The target is an antibiotic biosynthesis monooxygenase from Gammaproteobacteria, and the chain shown may be only one domain of it. The binder is a 64-residue minibinder. Every structure and every verdict below comes from computation: better or worse means a better or worse predicted interface, and no experiment stands behind it.

Target sequence: MHVTEIVLFRTKPDCADEGLELARKVPQEAAKFGRMREHRTYRSTEDPCLLCHHIVWESMADFEKANAHFSDFPSGPRLMACMEPDMTMHHFELMSQGQGQQAEAVQKA

Starting binder sequence: MMTKEELKREIRRLVEENKDKPEFRVTPEQMEKIERFIESAPIEDLEEAYEWAKNGVYYYLFLA

The two are predicted to dock like this:
């Protein structure tokens, strides 16, 4: 069963650019230790220091394997140095999904 | 305002209270790093580690 990981964290203001660059690298490094289907990094439209990792693992065990090697991610320690000391991480299973209605499709209907 | 010894004591307390919980995802090797960190880290790193640990995040303790 695929597992979606959502991590919310903030960069310190004085290293926001470096923190974002490191945040983009961490999921790529994690993927070397566990089977990852996809990853995305988001930045809040309201607070440029607020970032989100959206990662889909093949299984919870794949996350756990990668997590056990966190200190081996070249960018992990450097990212934490750029972060406020607060982070949330949650894991979800997909319960439903769908497609949005496109403007072209609306016109044809 | 916390002394180095107060920080060490509080970090050790948080680790002991949480080490057996399923969400405490730390390997035996990482536990050894945590013990070395607490013994040898400068006060600035202990302060940072304590802030992370109060939020349930222990990664800082084994990055050194």
């Amino acid at each position: 069963m695929h597992v979606t990981e959502i991590v919310l964290f903030r960069t310190k203001p004085d290293c926001a650019d470096e923190g974002l660059e490191l945040a983009r690298k961490v999921p790529q490094e994690a993927a070397k230790f566990g089977r990852m289907r996809e990853h995305r990094t988001y930045r809040s439209t309201e607070d440029p220091c607020l970032l989100c990792h959206h990662i889909v693992w093949e299984s919870m065990a794949d996350f756990e394997k990668a997590n056990a090697h966190f200190s081996d991610f070249p960018s992990g320690p450097r990212l934490m140095a750029c972060m406020e000391p607060d982070m949330t991480m949650h894991h979800f299973e997909l319960m439903s999904q769908g497609q949005g209605q496109q403007a072209e499709a609306v016109q044809k209907a | 305002m916390m002394t180095k010894e107060e920080l060490k004591r509080e970090i050790r307390r948080l680790v002991e209270e949480n080490k057996d919980k399923p969400e405490f995802r730390v390997t035996p090797e990482q536990m050894e790093k945590i013990e070395r960190f607490i013994e040898s880290a400068p006060i600035e790193d202990l302060e940072e580690a304590y802030e992370w640990a109060k939020n349930g995040v222990y990664y800082y303790l084994f990055l050194a």

The site on the target joins a helical face to a loop. The helices supply Met60, Phe63, Glu64, Asn67, Ala68, Phe70, Ser71, Pro77 and Met80. The loop from Met83 to Met87 forms one edge, and the strand residues Met89, His90 and His91 lie close by. It is a largely greasy surface, rich in methionine, with a few polar points such as Asn67 and Glu64.

The starting binder meets it in three places. Its Trp52, Glu51, Asn55 and Val57 cover the target's 83–87 loop, with Trp52 also reaching Met80. Its Tyr59, Tyr60 and Leu63 lie over the greasy patch around Phe70 and Met80. Its Arg25, Gln30 and Lys33 touch the helices at Phe63, Ala68 and Ser71.

The first round makes one change, R25E. Arg25 sits in a binder loop and packs against the target's Phe63. With glutamate there, the modelled interface deteriorates, and the parent sequence stays as it is. The new side chain has no settled position in the model. Target Glu64 is next to Phe63, so a second negative charge here is probably unwelcome.

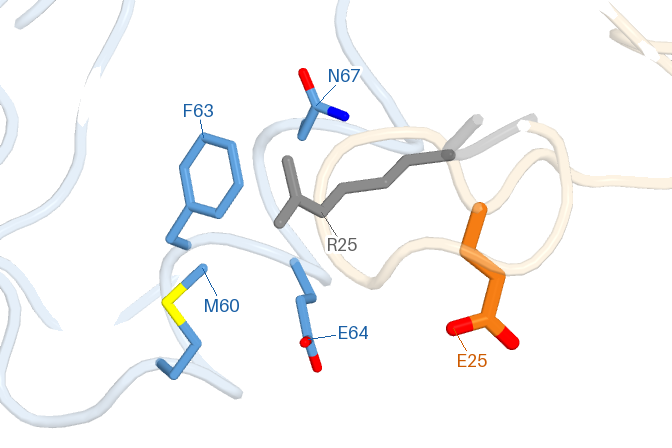
R25E in close-up, with the old side chain in gray, the new one in orange and target residues Met60, Phe63, Glu64 and Asn67 in blue. Dashes in these pictures mark polar contacts in a single prediction; the text goes by what most predictions agree on, which may be fewer bonds.

The next round pairs Q30E with E51G. Gln30, on the binder's second helix, hydrogen-bonds to the backbone of target Ala68, while Glu51, on the third, packs against target Pro85. The modelled interface deteriorates and the parent sequence is kept. Neither new residue makes a contact that can be relied on. Glycine has no side chain to cover Pro85, which may be part of the loss, but the round cannot divide the blame.

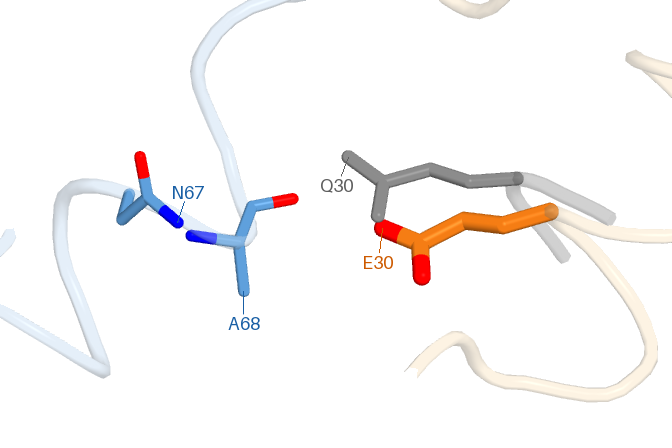
Q30E, laid onto the earlier design's pose, near target residues Asn67 and Ala68.

Now Y59R, on the binder's last helix. Tyr59 hydrogen-bonds to target Asn67 and packs broadly, on Asn67, Phe70, Met80, Met87 and Met89. The modelled interface improves, and Arg59 enters the parent sequence. The arginine keeps the hydrogen bond but packs only on Asn67, while the neighbouring Tyr60 gains a hydrogen bond to Asn67 and packing on Phe70. Fewer contacts at the changed position go with a better prediction, and the contacts alone do not say why.

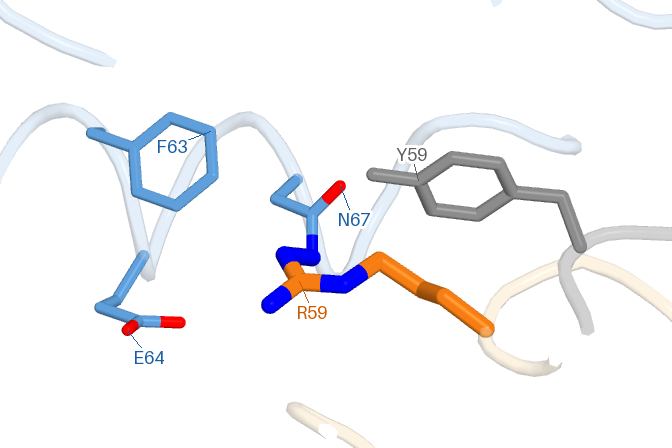
Y59R, with the old binder laid onto the new pose, beside target residues Phe63, Glu64 and Asn67.

P22Q follows, in the loop ahead of the second helix. Pro22 has no steady contact with the target. The modelled interface deteriorates, so proline stays in the parent sequence. Gln22 finds no dependable place against the target either, and the contacts leave the result unexplained.

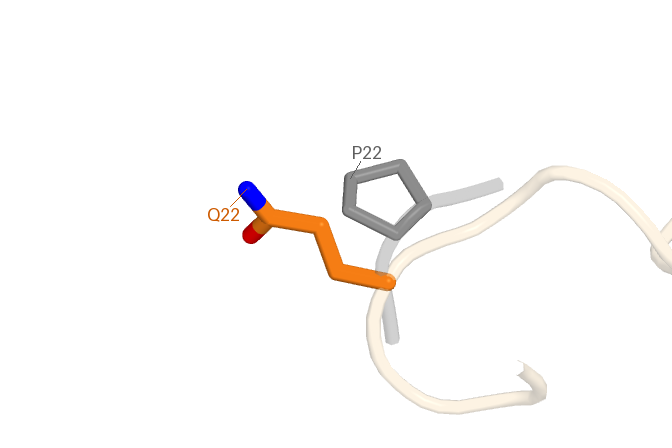
P22Q, laid onto the earlier design's pose, with no target residue close enough to be drawn.

The next round combines R59K and L63M. Arg59 holds its hydrogen bond to target Asn67, and Leu63, near the binder's end, packs on target Phe70, Ser71, Pro77 and Met80. The modelled interface deteriorates and the parent sequence stands. Lys59 still packs on Asn67 but loses the hydrogen bond, and Met63 keeps only Ser71. Lost contact at both positions probably contributes, in shares that cannot be separated.

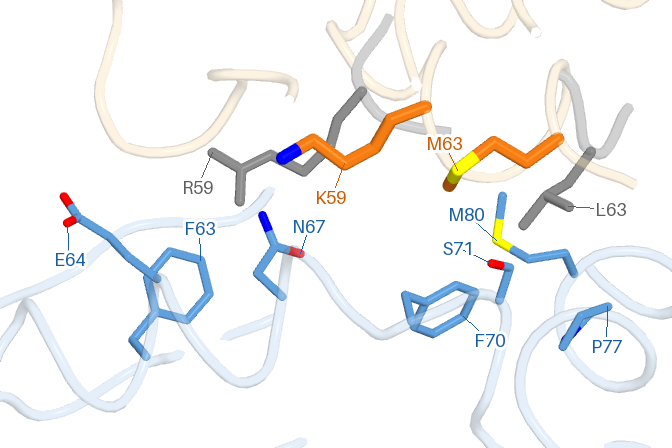
R59K and L63M among target residues Phe63, Glu64, Asn67, Phe70, Ser71, Pro77 and Met80.

K33Q and E48F come together next. Both old residues sit at the margin: Lys33 grazes target Ser71, and Glu48 comes lightly against target Lys12, Met83 and Pro85. The modelled interface deteriorates badly, and the parent sequence is unchanged. Neither replacement has a trustworthy placement. Glu48 carries the charge opposite to Lys12, and phenylalanine gives that up, which may matter; the effect of K33Q is not isolated.

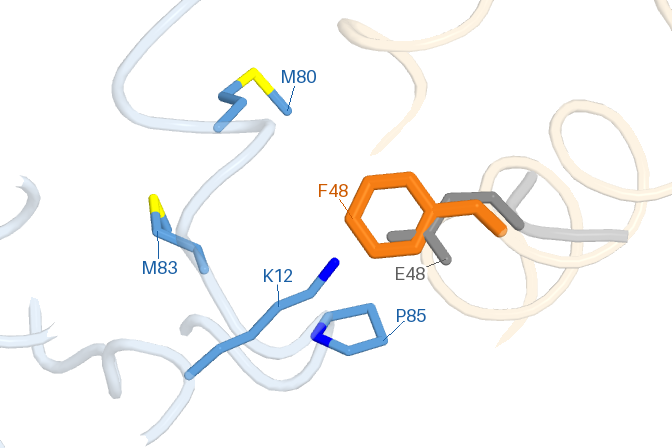
E48F near target residues Lys12, Met80, Met83 and Pro85.

Another pair changes the last helix and the tail after it: Y58L and L63I. Tyr58 has no steady contact with the target, while Leu63 packs on target Phe70, Ser71, Pro77 and Met80. The modelled interface improves, and both changes enter the parent sequence. Ile63 keeps Phe70, Pro77 and Met80, and Leu58 still touches nothing steadily. Around them, Arg59 now packs on Phe70 and Met80, Thr27 reaches Ala68, and Tyr60 loses its contacts with Asn67, Phe70 and Met80. Isoleucine plainly suits this greasy patch, but the gain belongs to the pair.

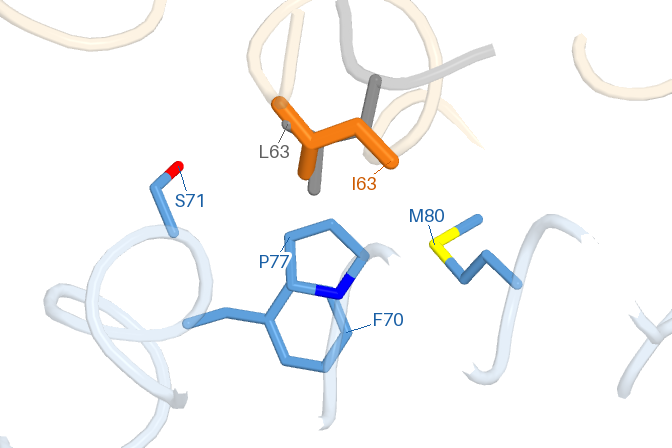
L63I against target residues Phe70, Ser71, Pro77 and Met80.

R59K returns, this time with F62M. In the current parent sequence Arg59 hydrogen-bonds to target Asn67 and packs on Phe70 and Met80, and the backbone of Phe62 hydrogen-bonds to target Ser71. The modelled interface deteriorates, so neither change is carried forward. Lys59 keeps all of the arginine's contacts and adds Met87, whereas Met62 only skims Asn67 and Ser71. The lost backbone bond is one possible cause, though lysine's part stays open.

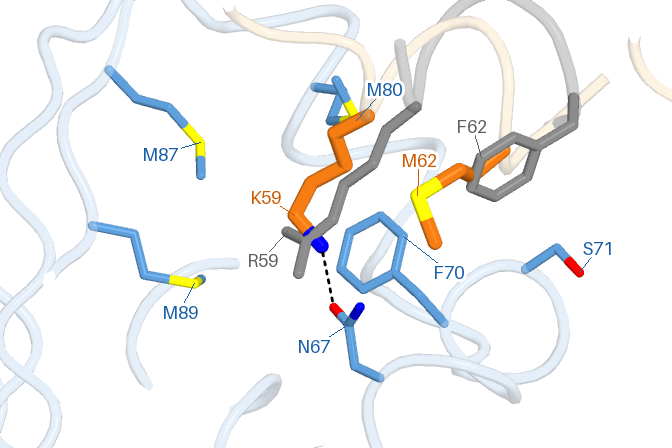
R59K and F62M near target residues Asn67, Phe70, Ser71, Met80, Met87 and Met89.

The following round makes R25Q and I63Q together. Arg25 now forms a salt bridge with target Glu64, and Ile63 packs on target Phe70, Pro77 and Met80. The modelled interface deteriorates sharply and the parent sequence holds. Neither glutamine settles against the target. One change removes a charge that pairs with Glu64 and the other puts a polar group on a greasy patch; either could hurt, and they are not tested apart.

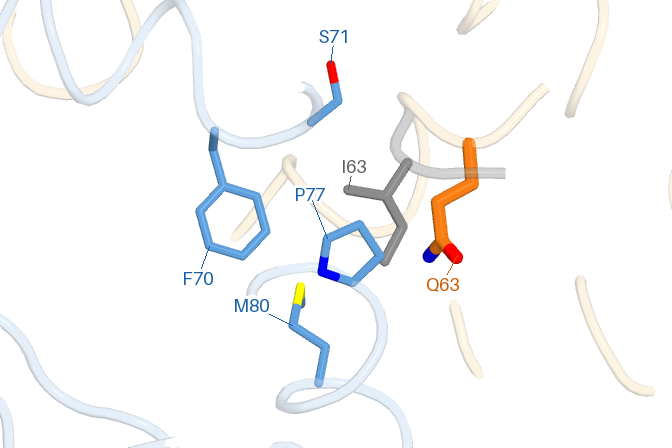
I63Q beside target residues Phe70, Ser71, Pro77 and Met80.

V57R stands alone. Val57, in the loop before the last helix, packs on target Met87. The modelled interface deteriorates by a wide margin, and valine remains in the parent sequence. No reliable contact forms for Arg57. A long, charged side chain is probably a poor partner for Met87, where a small greasy one fits.

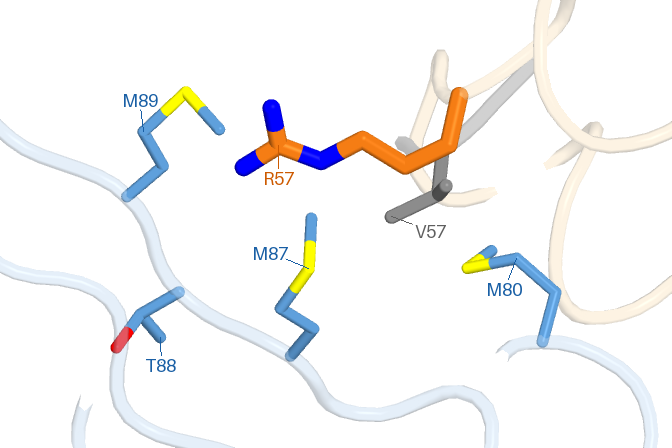
V57R near target residues Met80, Met87, Thr88 and Met89.

T27M is also a single change. Thr27, in the loop just before the second helix, packs on target Ala68. The modelled interface deteriorates, and threonine stays. Met27 still packs on Ala68, and the backbone of Glu23 gains a hydrogen bond to Asn67, but Trp52 loses Asp86 and Phe62 loses its backbone bond to Ser71. Methionine's greater bulk may disturb the fit here.

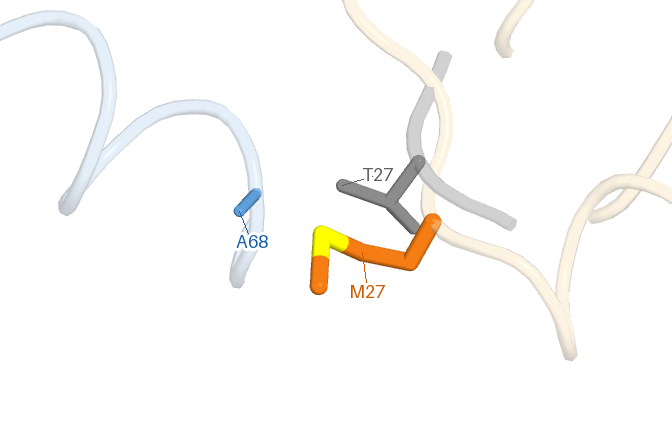
T27M beside target residue Ala68.

P22Q comes back on the current parent sequence, which now carries Leu58 and Ile63. Pro22 still has no steady target contact. This time the modelled interface improves by a wide margin, and Gln22 enters the parent sequence. It packs on target Met60, and neighbouring Glu23 gains both packing and a hydrogen bond at His91. The two contacts lost with T27M, Trp52 to Asp86 and Phe62 to Ser71, are lost here too, so they cannot by themselves account for that decline. The same change has opposite outcomes in two backgrounds, probably because the loop now settles against the target.

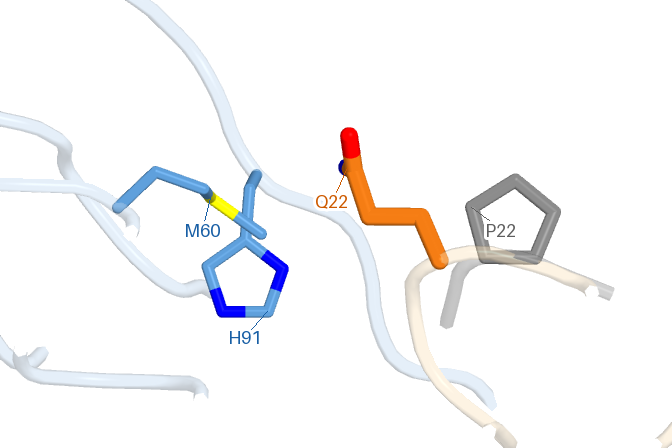
P22Q beside target residues Met60 and His91.

Q22M tests the same position again. Gln22 packs on target Met60. The modelled interface deteriorates, and glutamine is kept. Met22 holds Met60 and adds Glu64, so a shortage of contact is not the explanation. A greasy side chain may simply suit the surroundings of charged Glu64 less well than a polar one.

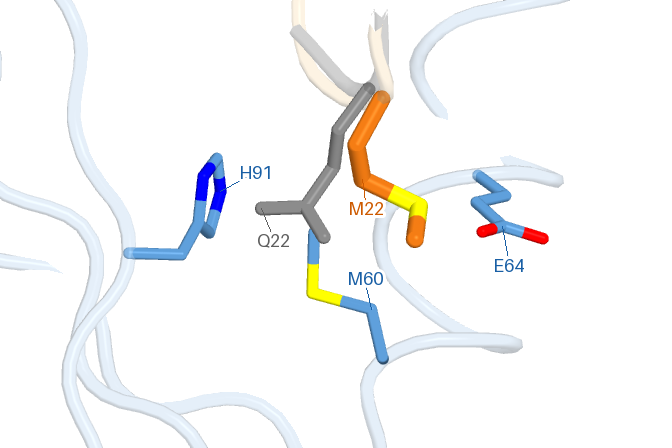
Q22M near target residues Met60, Glu64 and His91.

R59Y puts the original tyrosine back into the improved background. Arg59 hydrogen-bonds to target Asn67 and packs on Phe70 and Met80. The modelled interface deteriorates sharply, and arginine stays in the parent sequence. Tyr59 keeps the hydrogen bond and packs on Asn67, Met80, Met87 and Met89. Elsewhere, though, Gln22 loses Met60, Glu23 loses its hydrogen bond to His91, and Arg25 loses its salt bridge with Glu64. The bulkier aromatic ring may shift the binder enough to cost those contacts.

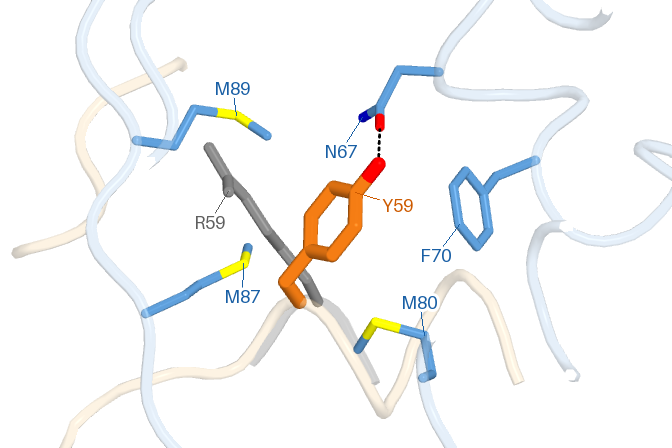
R59Y, with the old binder laid onto the new pose, near target residues Asn67, Phe70, Met80, Met87 and Met89.

E51Q and R59L are made together. Glu51 packs on target Pro85, and Arg59 bonds to Asn67 while packing on Phe70 and Met80. The modelled interface deteriorates badly, leaving the parent sequence as it was. Gln51 still covers Pro85, and Leu59 still packs on Phe70 and Met80, but leucine cannot hydrogen-bond to Asn67 through its side chain. That loss is a likely contributor, though E51Q is not ruled out.

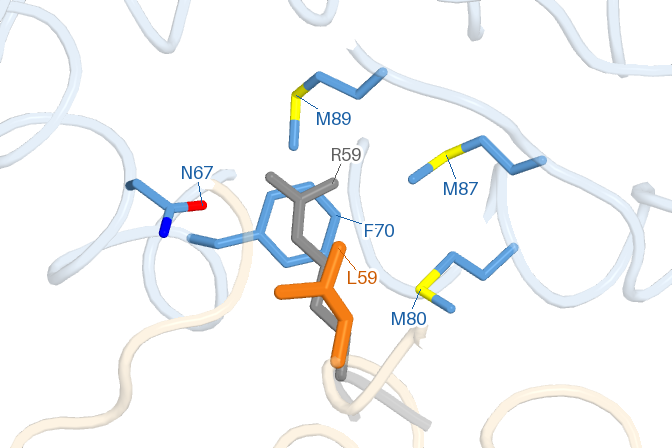
R59L near target residues Asn67, Phe70, Met80, Met87 and Met89.

The next pair is Y60M and I63W. Tyr60 only brushes target Met80, and Ile63 packs on Phe70, Pro77 and Met80. The modelled interface deteriorates by a wide margin, and the parent sequence is retained. Met60 of the binder packs on Met80, and Trp63 touches everything isoleucine did plus Ser71 and Gly76, yet Glu23 loses its packing on His91. Tryptophan may be too large for this spot, but Y60M shares the round.

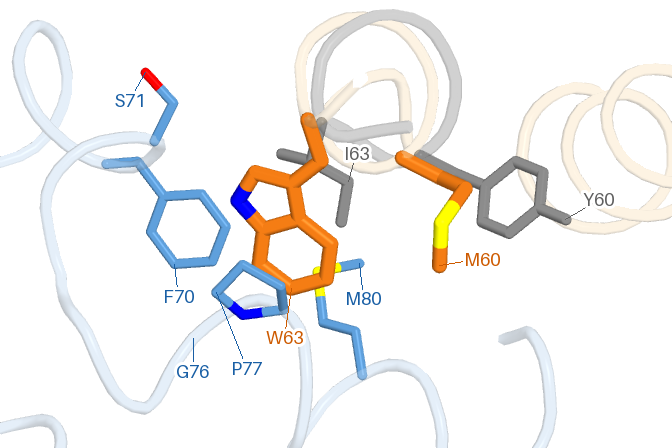
Y60M and I63W among target residues Phe70, Ser71, Gly76, Pro77 and Met80.

R59D is paired with I63L. Arg59 again holds target Asn67, Phe70 and Met80, and Ile63 holds Phe70, Pro77 and Met80. The modelled interface deteriorates sharply, and both changes are dropped. Leu63 makes the same contacts as isoleucine, while Asp59 loses the hydrogen bond to Asn67 and packs on Met80 and Met87. The Arg25 salt bridge and the contacts of Gln22 with Met60 and Glu23 with His91 go as well. A short acid is probably a poor stand-in for arginine, though the leucine is not cleared.

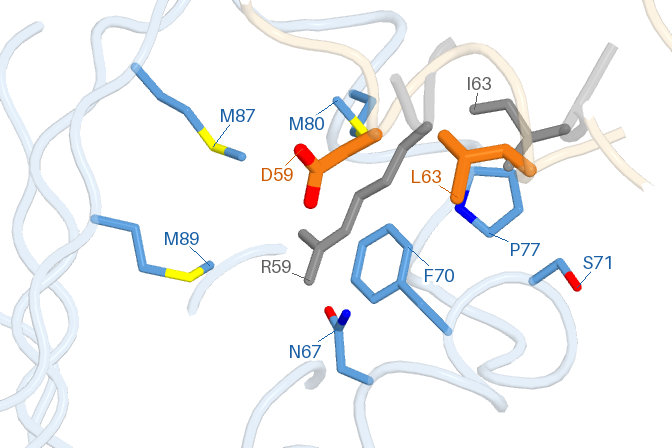
R59D and I63L near target residues Asn67, Phe70, Ser71, Pro77, Met80, Met87 and Met89.

E51L and W52L alter neighbours on the third helix. Glu51 packs on target Pro85, and Trp52 spans Met80, Met83, Glu84 and Pro85. The modelled interface deteriorates severely, and the parent sequence stays. Neither leucine has a clear place at the interface. Leucine is much smaller than tryptophan and probably cannot cover the same surface, but the two changes are not separated.

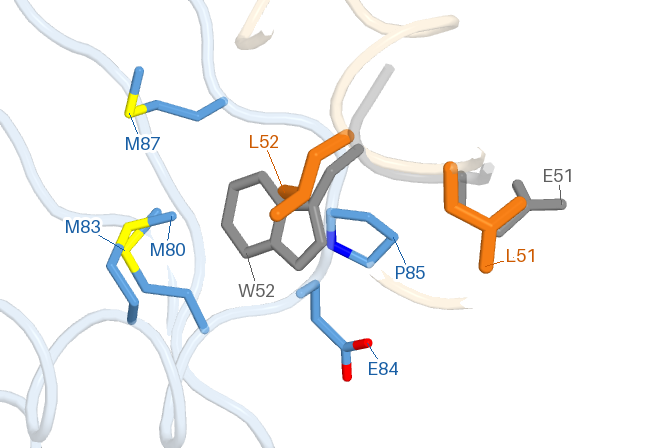
E51L and W52L near target residues Met80, Met83, Glu84, Pro85 and Met87.

A further round joins Q22W and W52V. Gln22 packs on target Met60, and Trp52 again covers Met80, Met83, Glu84 and Pro85. The modelled interface deteriorates by a wide margin, and neither change is kept. Both new side chains lack a dependable position. Valine is far too small to replace tryptophan's coverage, a likely cause, with Q22W as a possible second.

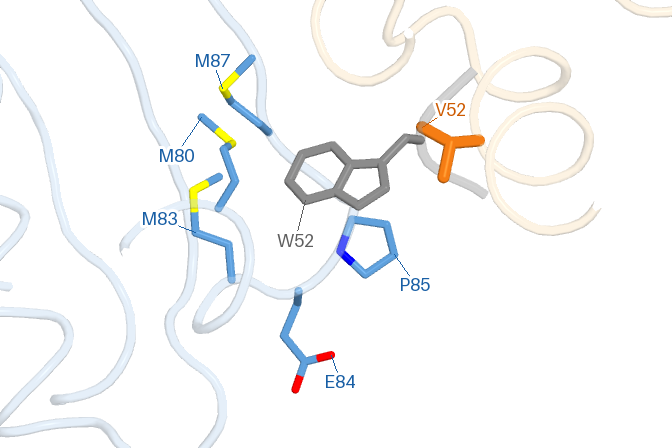
W52V near target residues Met80, Met83, Glu84, Pro85 and Met87.

The best design overall is therefore the parent sequence from the second P22Q round. It differs from the start by P22Q, Y58L, Y59R and L63I, and its predicted interface is far better than the starting one.

Final binder sequence: MMTKEELKREIRRLVEENKDKQEFRVTPEQMEKIERFIESAPIEDLEEAYEWAKNGVLRYLFIA

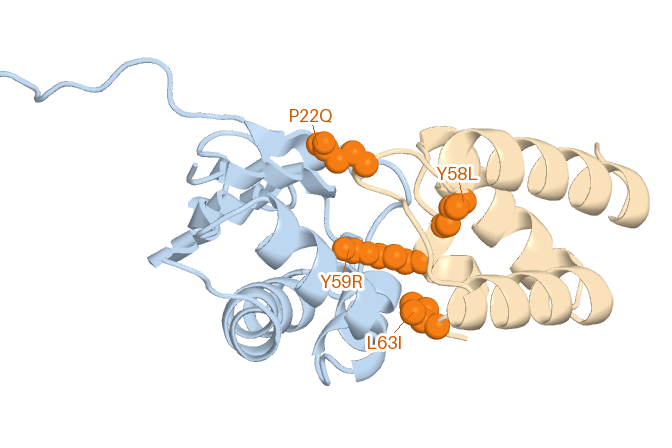
The whole final complex, with the target in pale blue, the binder in pale orange and the side chains that differ from the start as orange spheres.

What this target seems to want is greasy cover in the middle and well-placed polar groups around it. On the 83–87 loop, the predictions favor a large aromatic at binder position 52 and a small greasy residue at 57, where arginine does badly on its own. Glu51 and Asn55 support that edge; every round that alters Glu51 declines, always with a second change present, and Asn55 is never tested.

Over Phe70, Pro77 and Met80, the predictions favor a mid-sized greasy side chain at position 63. Isoleucine is the best seen, while glutamine, methionine and tryptophan all appear in declining rounds, none of them alone. Position 59 favors arginine over tyrosine, the clearest result here because it holds in both directions. Lysine, leucine and aspartate there also go with declines, though always alongside another change.

Along the helices, the predictions favor a positive charge at position 25, facing Glu64, and threonine over methionine at 27, against Ala68. Gln30 is best left to hold the Ala68 backbone, with the caution that its only test is a paired one. Position 22 favors glutamine over proline or methionine, but only once Leu58 and Ile63 are in place, so a change that fails in one background can merit another look in a later one. Glu23, never altered, is worth keeping for its contacts with His91.

What to avoid is an acid at 25, a charge at 57, a small residue at 52, and the assumption that more contacts mean a better interface. Tyr59, Met22 and Trp63 all touch as much or more of the target than the residues they replace, and the predictions still go against them.